A valine wedged between two arginines stands out on the helical surface of small ribosomal subunit protein eS17, from an unclassified Candidatus Micrarchaeota archaeon. It is a spot of grease in a site crowded with positive charge, and an 88-residue minibinder was designed to cover it. Every structure and binding outcome here came from a predictive model, and none was measured in an experiment.

Target sequence, possibly one domain of the protein: MGRVKGTHLKRMAKQLVKGHSSSFTEDFDKNKRKIDELKIVGESKTERNKLAGAVTSLKRTAKRVREAREKESA

Starting binder: SDFFDEVGEELKENFRRMSSENEVKRYARRVFEDDKDDSNLMVSLIEKYFKNGMSEDEADKAAEEFSDFDEDIARPFLHALIEVFNAR

In silico complex, binder last:
């Protein structure tokens, strides 16, 4: 797993959504490409994919915060 | 001032429209639906809050028990819960 790198991965994902919130979406492939553009994790595809997954998960959960409210209201 | 602040404000707005523990628990299951263990954990924390209350320090510690990905949503969730329902 990413146990050895979990703390750094978690911190990086938080910094990305805080600093580049509008650049990231709920789409894993788009987020993966954006992370590549930012040159954050060097050459490691595994770390890039894990970071993209973390960012994507945060964005999807935040979307559910809004969508679950909308379903409740309807 | 950022992504997590916006999530927190949305959560508070949603909680202000809820009147019962059951409404909050159903909402939590939908928000955390991608991770069954985290969904169940949040439900149990909501039950604890309505039974015994919860401090912000306890909320921060409890949020650390979530998966790495859900912790950053669980934290504002618990803080919003405390803020909105303590005012009642």
């Amino acid at each position: 797993m990413g146990r050895v790198k979990g703390t750094h991965l978690k911190r990086m994902a938080k910094q990305l959504v805080k600093g580049h919130s509008s650049s990231f979406t709920e789409d894993f492939d788009k987020n993966k490409r954006k992370i590549d553009e930012l040159k954050i994790v060097g050459e490691s595809k595994t770390e890039r994919n894990k970071l993209a997954g973390a960012v994507t998960s945060l964005k999807r959960t935040a979307k559910r915060v809004r969508e679950a409210r909308e379903k409740e209201s309807a | 001032s950022d992504f997590f602040d916006e999530v927190g404000e949305e959560l508070k707005e949603n909680f202000r429209r809820m009147s019962s523990e059951n409404e909050v628990k159903r909402y939590a299951r939908r928000v955390f639906e991608d991770d069954k263990d985290d969904s169940n954990l949040m439900v149990s924390l909501i039950e604890k809050y309505f039974k015994n209350g919860m401090s912000e320090d306890e909320a921060d510690k409890a949020a650390e028990e979530f998966s790495d990905f859900d912790e950053d949503i669980a934290r504002p969730f618990l803080h919003a819960l405390i803020e909105v329902f303590n005012a009642r």

That valine was the target's Val65, met by the binder's Leu11, Asn14, Tyr27 and Val31. The binder's Phe3 and Phe4 covered a hydrophobic patch around the target's Val17 and Leu58, while its acidic residues paired with the target's Lys10, Lys14 and Arg64. Each candidate added binder mutations to the template, meaning the best design up to then, and was compared with it.

## Candidate 1: positions 3 and 70

With p.Phe3Ala and p.Asp70His, predicted affinity fell sharply. Phe3 had rested against the target's Val17, Leu58 and Ala62, whereas Asp70 only grazed its Thr61. The model could not place the mutant reliably. Shrinking the ring to a methyl group was the likelier cause, though the mutations were not separated.

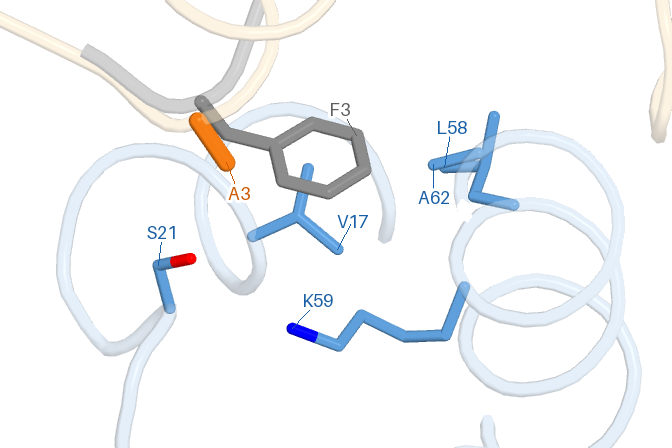
p.Phe3Ala overlaid on the template's pose near the target's Val17, Leu58 and Ala62, with the old side chain gray, the new one orange and target residues blue. The close-ups each come from a single predicted structure, whose polar contacts are dashed; only those that persist from model to model count as bonds in the text.

## Candidate 2: positions 27 and 72

The pair p.Tyr27Leu and p.Asp72Ser was predicted to be tolerated, with little change either way. Leu27 lost tyrosine's hydrogen bond to the backbone of the target's Val65, and Ser72 gave up a salt bridge to its Lys14. New contacts, including a hydrogen bond from the binder's Asn14 to the target's Arg69 backbone, may have compensated. The template was kept.

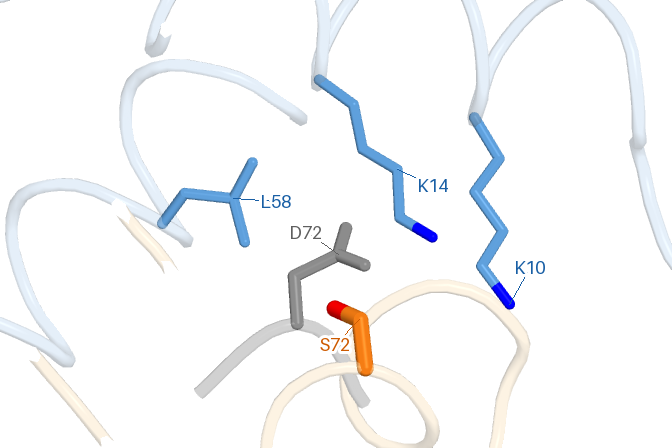
p.Asp72Ser beside the target's Lys10, Lys14 and Leu58.

## Candidate 3: positions 4, 27 and 68

Combining p.Phe4Tyr, p.Tyr27Phe and p.Asp68Glu was computed to be highly unfavorable, and no dependable complex emerged. Phe4 had nestled among the target's Lys14, Val17, Lys18 and Leu58, where an added hydroxyl might fit poorly. Phe27 could not make the hydrogen bond to Val65, but that loss had been tolerated before. Asp68 had been peripheral.

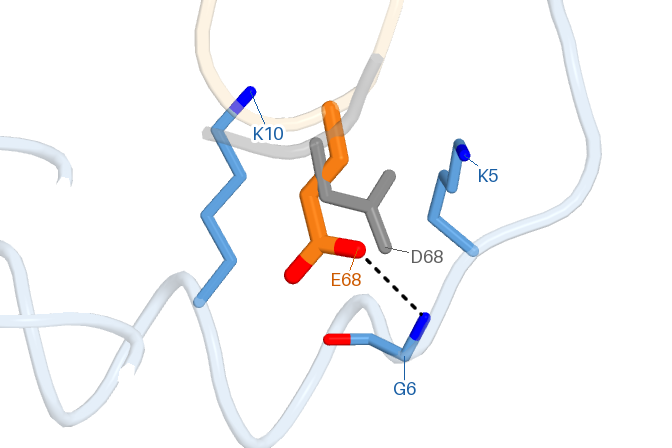
p.Asp68Glu near the target's Lys5, Gly6 and Lys10.

## Candidate 4: positions 3, 30 and 34

A design carrying p.Phe3Ile, p.Arg30Met and p.Asp34Pro was less likely to bind, by the model. Ile3 still reached the target's Val17 and Ala62 but traded Leu58 for Lys59. Met30 and Pro34 stayed in contact with the target while giving up salt bridges to its Glu72 and Arg64, respectively. Any of these losses could have contributed.

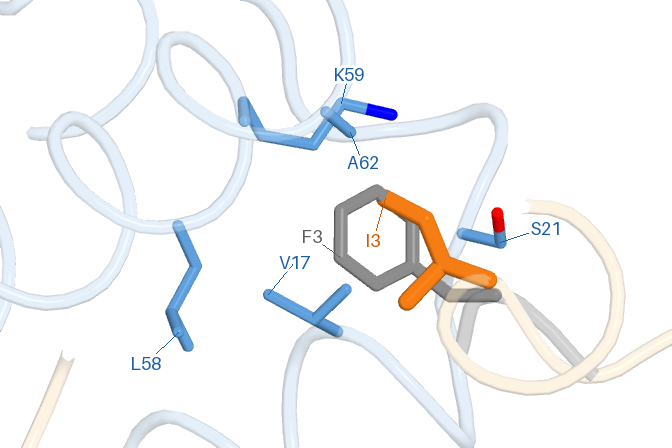
p.Phe3Ile among the target's Val17, Leu58, Lys59 and Ala62.

## Candidate 5: positions 30 and 68

Together, p.Arg30Tyr and p.Asp68Ile were expected to help. Arg30 had paired with the target's Glu72, but also sat close to the like charge of its Lys71. Tyr30 instead lay against the target's Arg64 and Ala68, hydrogen bonded to Glu67, and used its backbone to bond with Arg64. Ile68 settled against the target's Lys10. A neutral ring plausibly suited this basic surface better than arginine, although the credit was shared. This became the template.

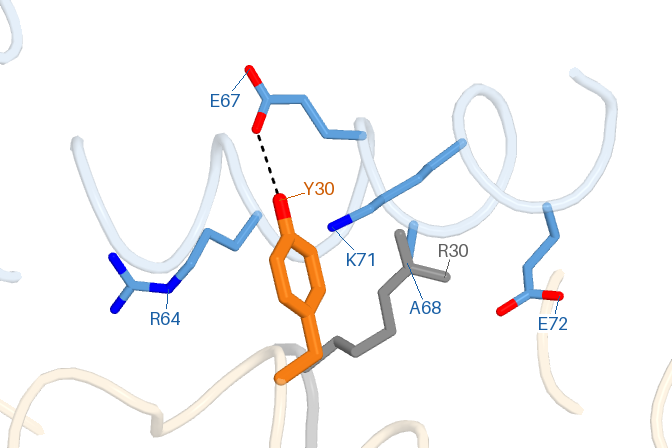
p.Arg30Tyr alongside the target's Arg64, Glu67, Ala68, Lys71 and Glu72.

## Candidate 6: positions 71 and 72

Predicted affinity fell with p.Glu71Lys and p.Asp72Val. Both acids had formed salt bridges, Glu71 with the target's Lys10 and Asp72 with its Lys14. Now Lys71 put positive charge next to Lys10, and Val72 offered only nonpolar contact with Lys10 and Leu58. Since losing the acid at 72 had been tolerated earlier, the charge reversal was the stronger suspect.

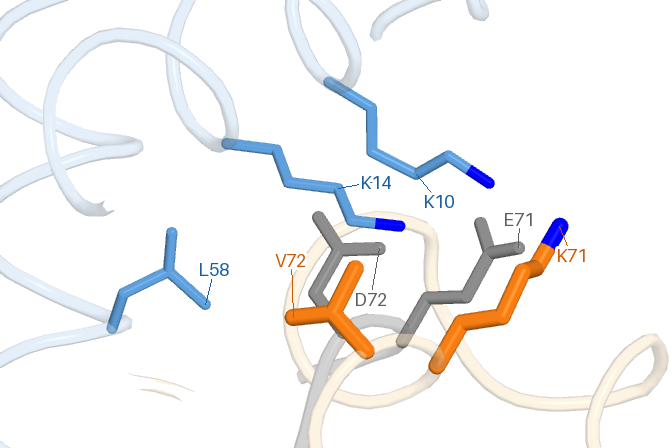
p.Glu71Lys and p.Asp72Val facing the target's Lys10, Lys14 and Leu58.

## Candidate 7: positions 4 and 75

The mutations p.Phe4His and p.Arg75Glu were predicted to be severely damaging, leaving the binding mode uncertain. Arg75 had been near the target's Lys14, so an acid there should have eased repulsion. That pointed toward His4, whose smaller, more polar ring was probably a poor substitute against the target's Val17 and Leu58.

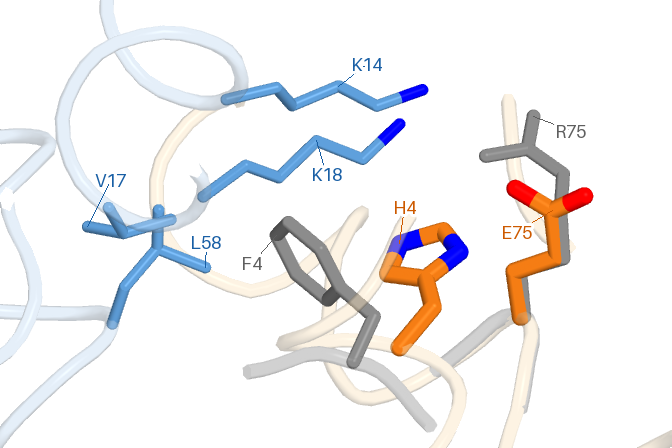
p.Phe4His and p.Arg75Glu overlaid on the template's pose, with the target's Lys14, Val17, Lys18 and Leu58.

## Candidate 8: positions 2, 3 and 71

Making p.Asp2Ala, p.Phe3Gln and p.Glu71Trp at once was expected to hurt badly. The model found no convincing arrangement. The mutations removed the acids paired with the target's Lys18 and Lys10 and put a polar amide where Phe3 had covered the hydrophobic patch, so blame could not be assigned.

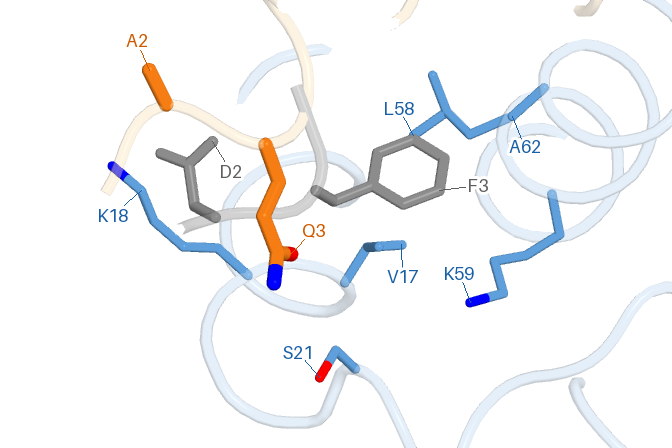
p.Phe3Gln and p.Asp2Ala near the target's Val17, Lys18, Leu58 and Ala62.

## Candidate 9: positions 10 and 31

With p.Glu10Asp and p.Val31Ile, predicted affinity stayed about level. Glu10 had leaned on the target's Arg66, while Asp10 formed salt bridges with both Arg66 and Arg69. Ile31 kept valine's contact with the target's Val65 and its backbone hydrogen bond to Arg64. Exposed salt bridges compete with water, which may explain why they brought no clear gain. Neither mutation was kept.

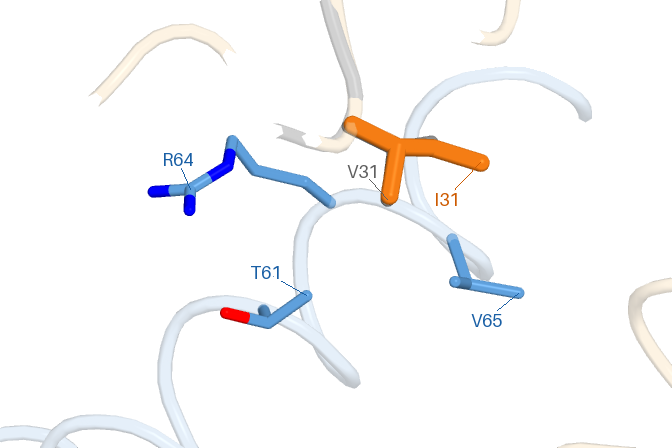
p.Val31Ile next to the target's Thr61, Arg64 and Val65.

## Candidate 10: position 11

On its own, p.Leu11Asp was computed to be strongly unfavorable. Leu11 had pressed against the target's Val65, and without it the model had no trustworthy placement for the binder. Even on so basic a target, an acid evidently did not suit this spot. Burying a carboxylate against valine would cost its hydration with no opposite charge in return, and might also unsettle the binder's fold.

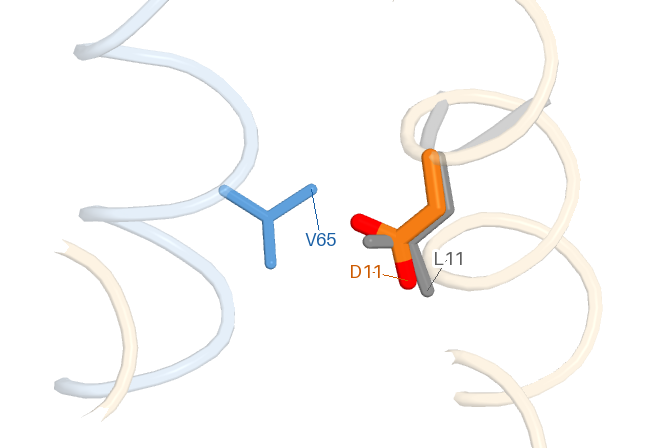
p.Leu11Asp overlaid on the template's pose beside the target's Val65.

## Candidate 11: positions 11 and 71

The combination of p.Leu11Phe and p.Glu71Arg was far less likely to bind, by the model, and its geometry was unresolved. Phenylalanine remained hydrophobic but may have been too bulky for leucine's place at the target's Val65. Arg71 replaced the salt bridge partner of the target's Lys10 with a like charge. Either could have been responsible.

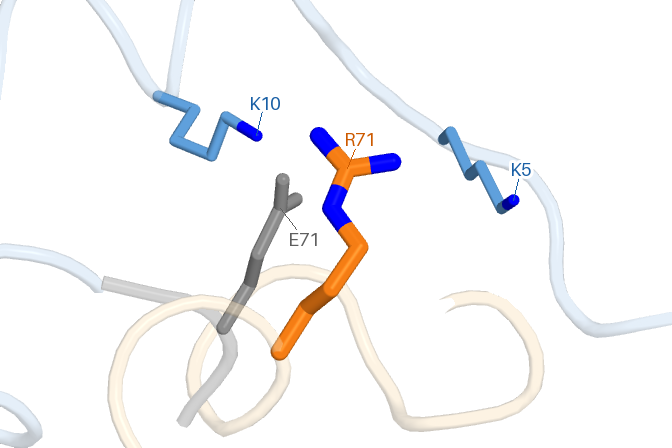
p.Glu71Arg near the target's Lys5 and Lys10.

## Candidate 12: position 70

The single mutation p.Asp70Asn was predicted to be advantageous. Asp70 had brushed the target's Ser57 and Thr61, and Asn70 only skimmed Thr61. Elsewhere, the binder's Ile68 gained a backbone hydrogen bond to the target's Lys10 and its Asp34 drew against Arg64, while its Phe69 left Ser57. The residue's own contacts did not explain the gain, which may have come from a small repositioning. Asn70 joined the template.

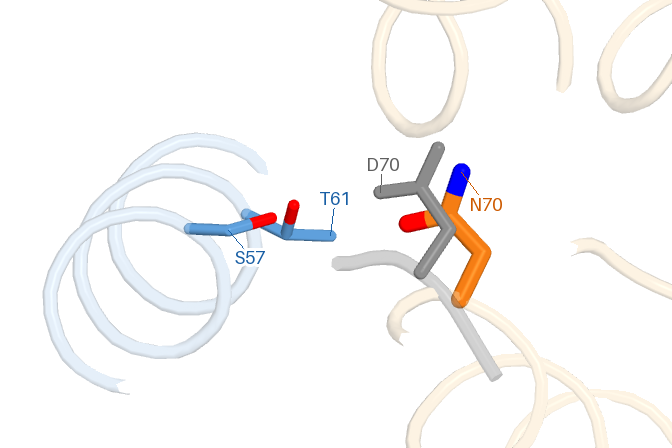
p.Asp70Asn by the target's Ser57 and Thr61.

## Candidate 13: positions 68, 69 and 72

Predicted affinity rose with p.Ile68Asp, p.Phe69Asp and p.Asp72Ser. Asp68, a return to the starting residue, still touched the target's Lys10 but lost the backbone hydrogen bond. Phe69 had lain against the target's Leu9 and Ala54, whereas Asp69 met Ser57. Ser72 touched the target's Lys14 but gave up salt bridges to it and Lys10. These contacts hardly accounted for an improvement, though extra negative charge near a basic surface might have helped. All three were carried forward.

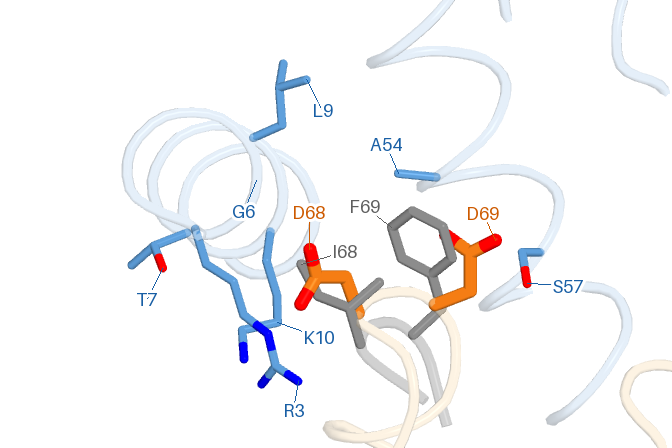
p.Phe69Asp and p.Ile68Asp near the target's Gly6, Leu9, Lys10, Ala54 and Ser57.

## Candidate 14: positions 8 and 76

Adding p.Gly8Ala and p.Pro76Leu was computed to be favorable. Neither position held a lasting contact with the target, before or after. Both sat in helices, where alanine and leucine are usually more comfortable than glycine and proline, so a steadier binder was a reasonable inference. The binder's Phe3 regained a contact with the target's Leu58 that had lapsed in the previous candidate, while its Ser72 left Lys14. This design became the template.

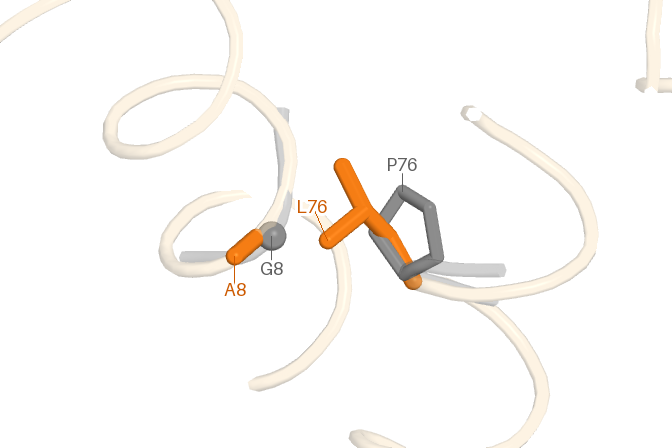
p.Gly8Ala and p.Pro76Leu, with no target residue close enough to draw.

## Candidate 15: positions 3 and 30

Predicted affinity dropped steeply with p.Phe3Tyr and p.Tyr30His. Tyr3 kept the contacts with the target's Val17, Leu58 and Ala62 and added a hydrogen bond to the Leu58 backbone. His30 preserved the interactions with the target's Arg64 and Glu67 and added a bond to the Arg64 backbone. The contacts did not explain the drop, and more hydrogen bonds did not make a better design.

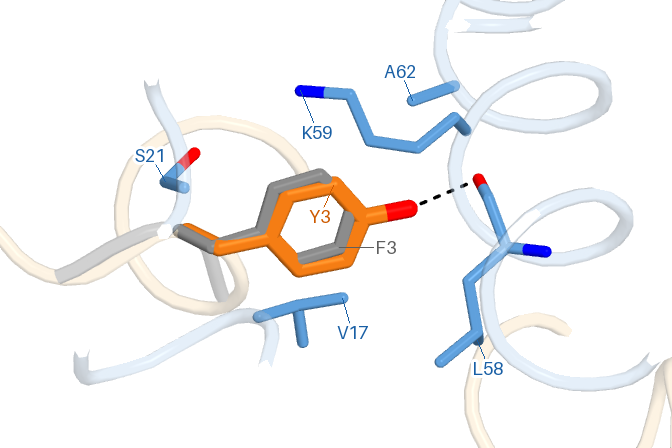
p.Phe3Tyr against the target's Val17, Leu58 and Ala62.

## Candidate 16: positions 3 and 30 again

The pairing of p.Phe3Ser and p.Tyr30Asp was predicted to be very damaging, and the model could not settle on a complex. Serine was probably too small and polar to cover the target's Val17, Leu58 and Ala62. Asp30 removed the ring that had lain along the target's Arg64 and could have repelled its Glu67.

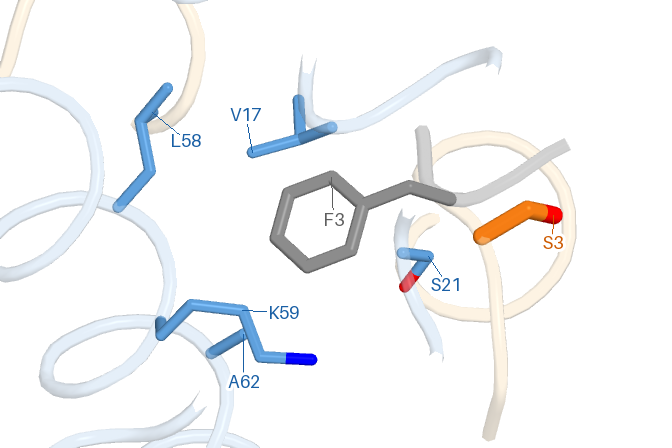
p.Phe3Ser overlaid on the template's pose near the target's Val17, Leu58 and Ala62.

## Candidate 17: positions 14, 30 and 65

Introducing p.Asn14Asp, p.Tyr30Leu and p.Glu65Ser was expected to hurt greatly, and gave no reliable placement. Asn14 had hydrogen bonded to the backbone of the target's Val65, and aspartate lacks its amide donor. Leu30 could not reproduce tyrosine's bond to the target's Glu67. The binder's Glu65 had no persistent target contact, making the other two mutations the likelier causes.

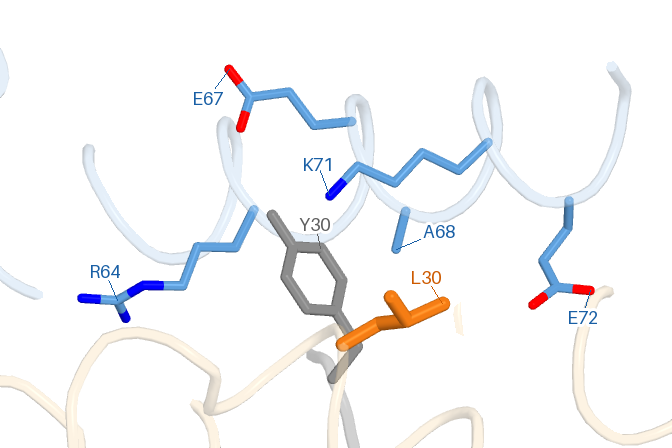
p.Tyr30Leu beside the target's Arg64, Glu67 and Ala68.

## The resulting binder

Candidate 14 was the best overall, with a confidently modelled interface, and was far more likely to bind than the starting design, by the model. It carried p.Gly8Ala, p.Arg30Tyr, p.Phe69Asp, p.Asp70Asn, p.Asp72Ser and p.Pro76Leu.

Final binder: SDFFDEVAEELKENFRRMSSENEVKRYARYVFEDDKDDSNLMVSLIEKYFKNGMSEDEADKAAEEFSDDNESIARLFLHALIEVFNAR

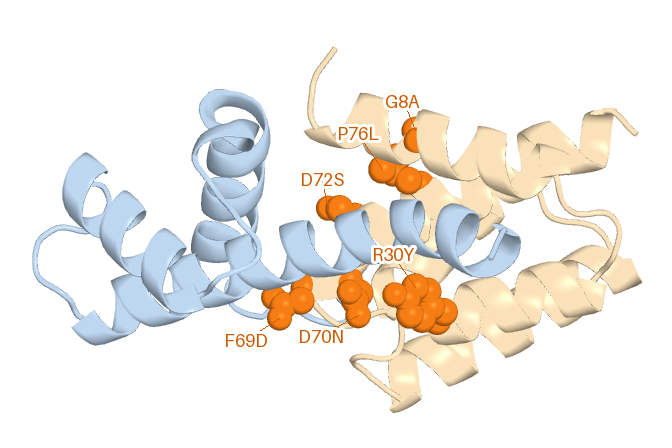
The whole final complex, with the target pale blue, the binder pale orange and side chains that differ from the start as orange spheres.

## What this target asked of a binder

The predictions favored two hydrophobic anchors. The binder's Phe3 and Phe4, assisted by Ile73, covered the patch around the target's Val17 and Leu58. Every candidate that changed either phenylalanine lost ground, though always with other mutations present. At the target's Val65, the model favored leucine at binder position 11, valine or isoleucine at 31, and a backbone hydrogen bond from Asn14.

Around these anchors, the predictions favored Tyr30 along the target's Arg64 and Glu67, and acids at binder positions 34 and 71 facing its Arg64 and Lys10. Neutral asparagine was preferred to aspartate at 70, the acid at 72 was dispensable, and helix-friendly residues at 8 and 76 helped as a pair.

The choices to avoid, by the model, were an acid at binder position 11 and, less certainly, small or polar replacements for the phenylalanines and positive charge opposite the target's Lys10.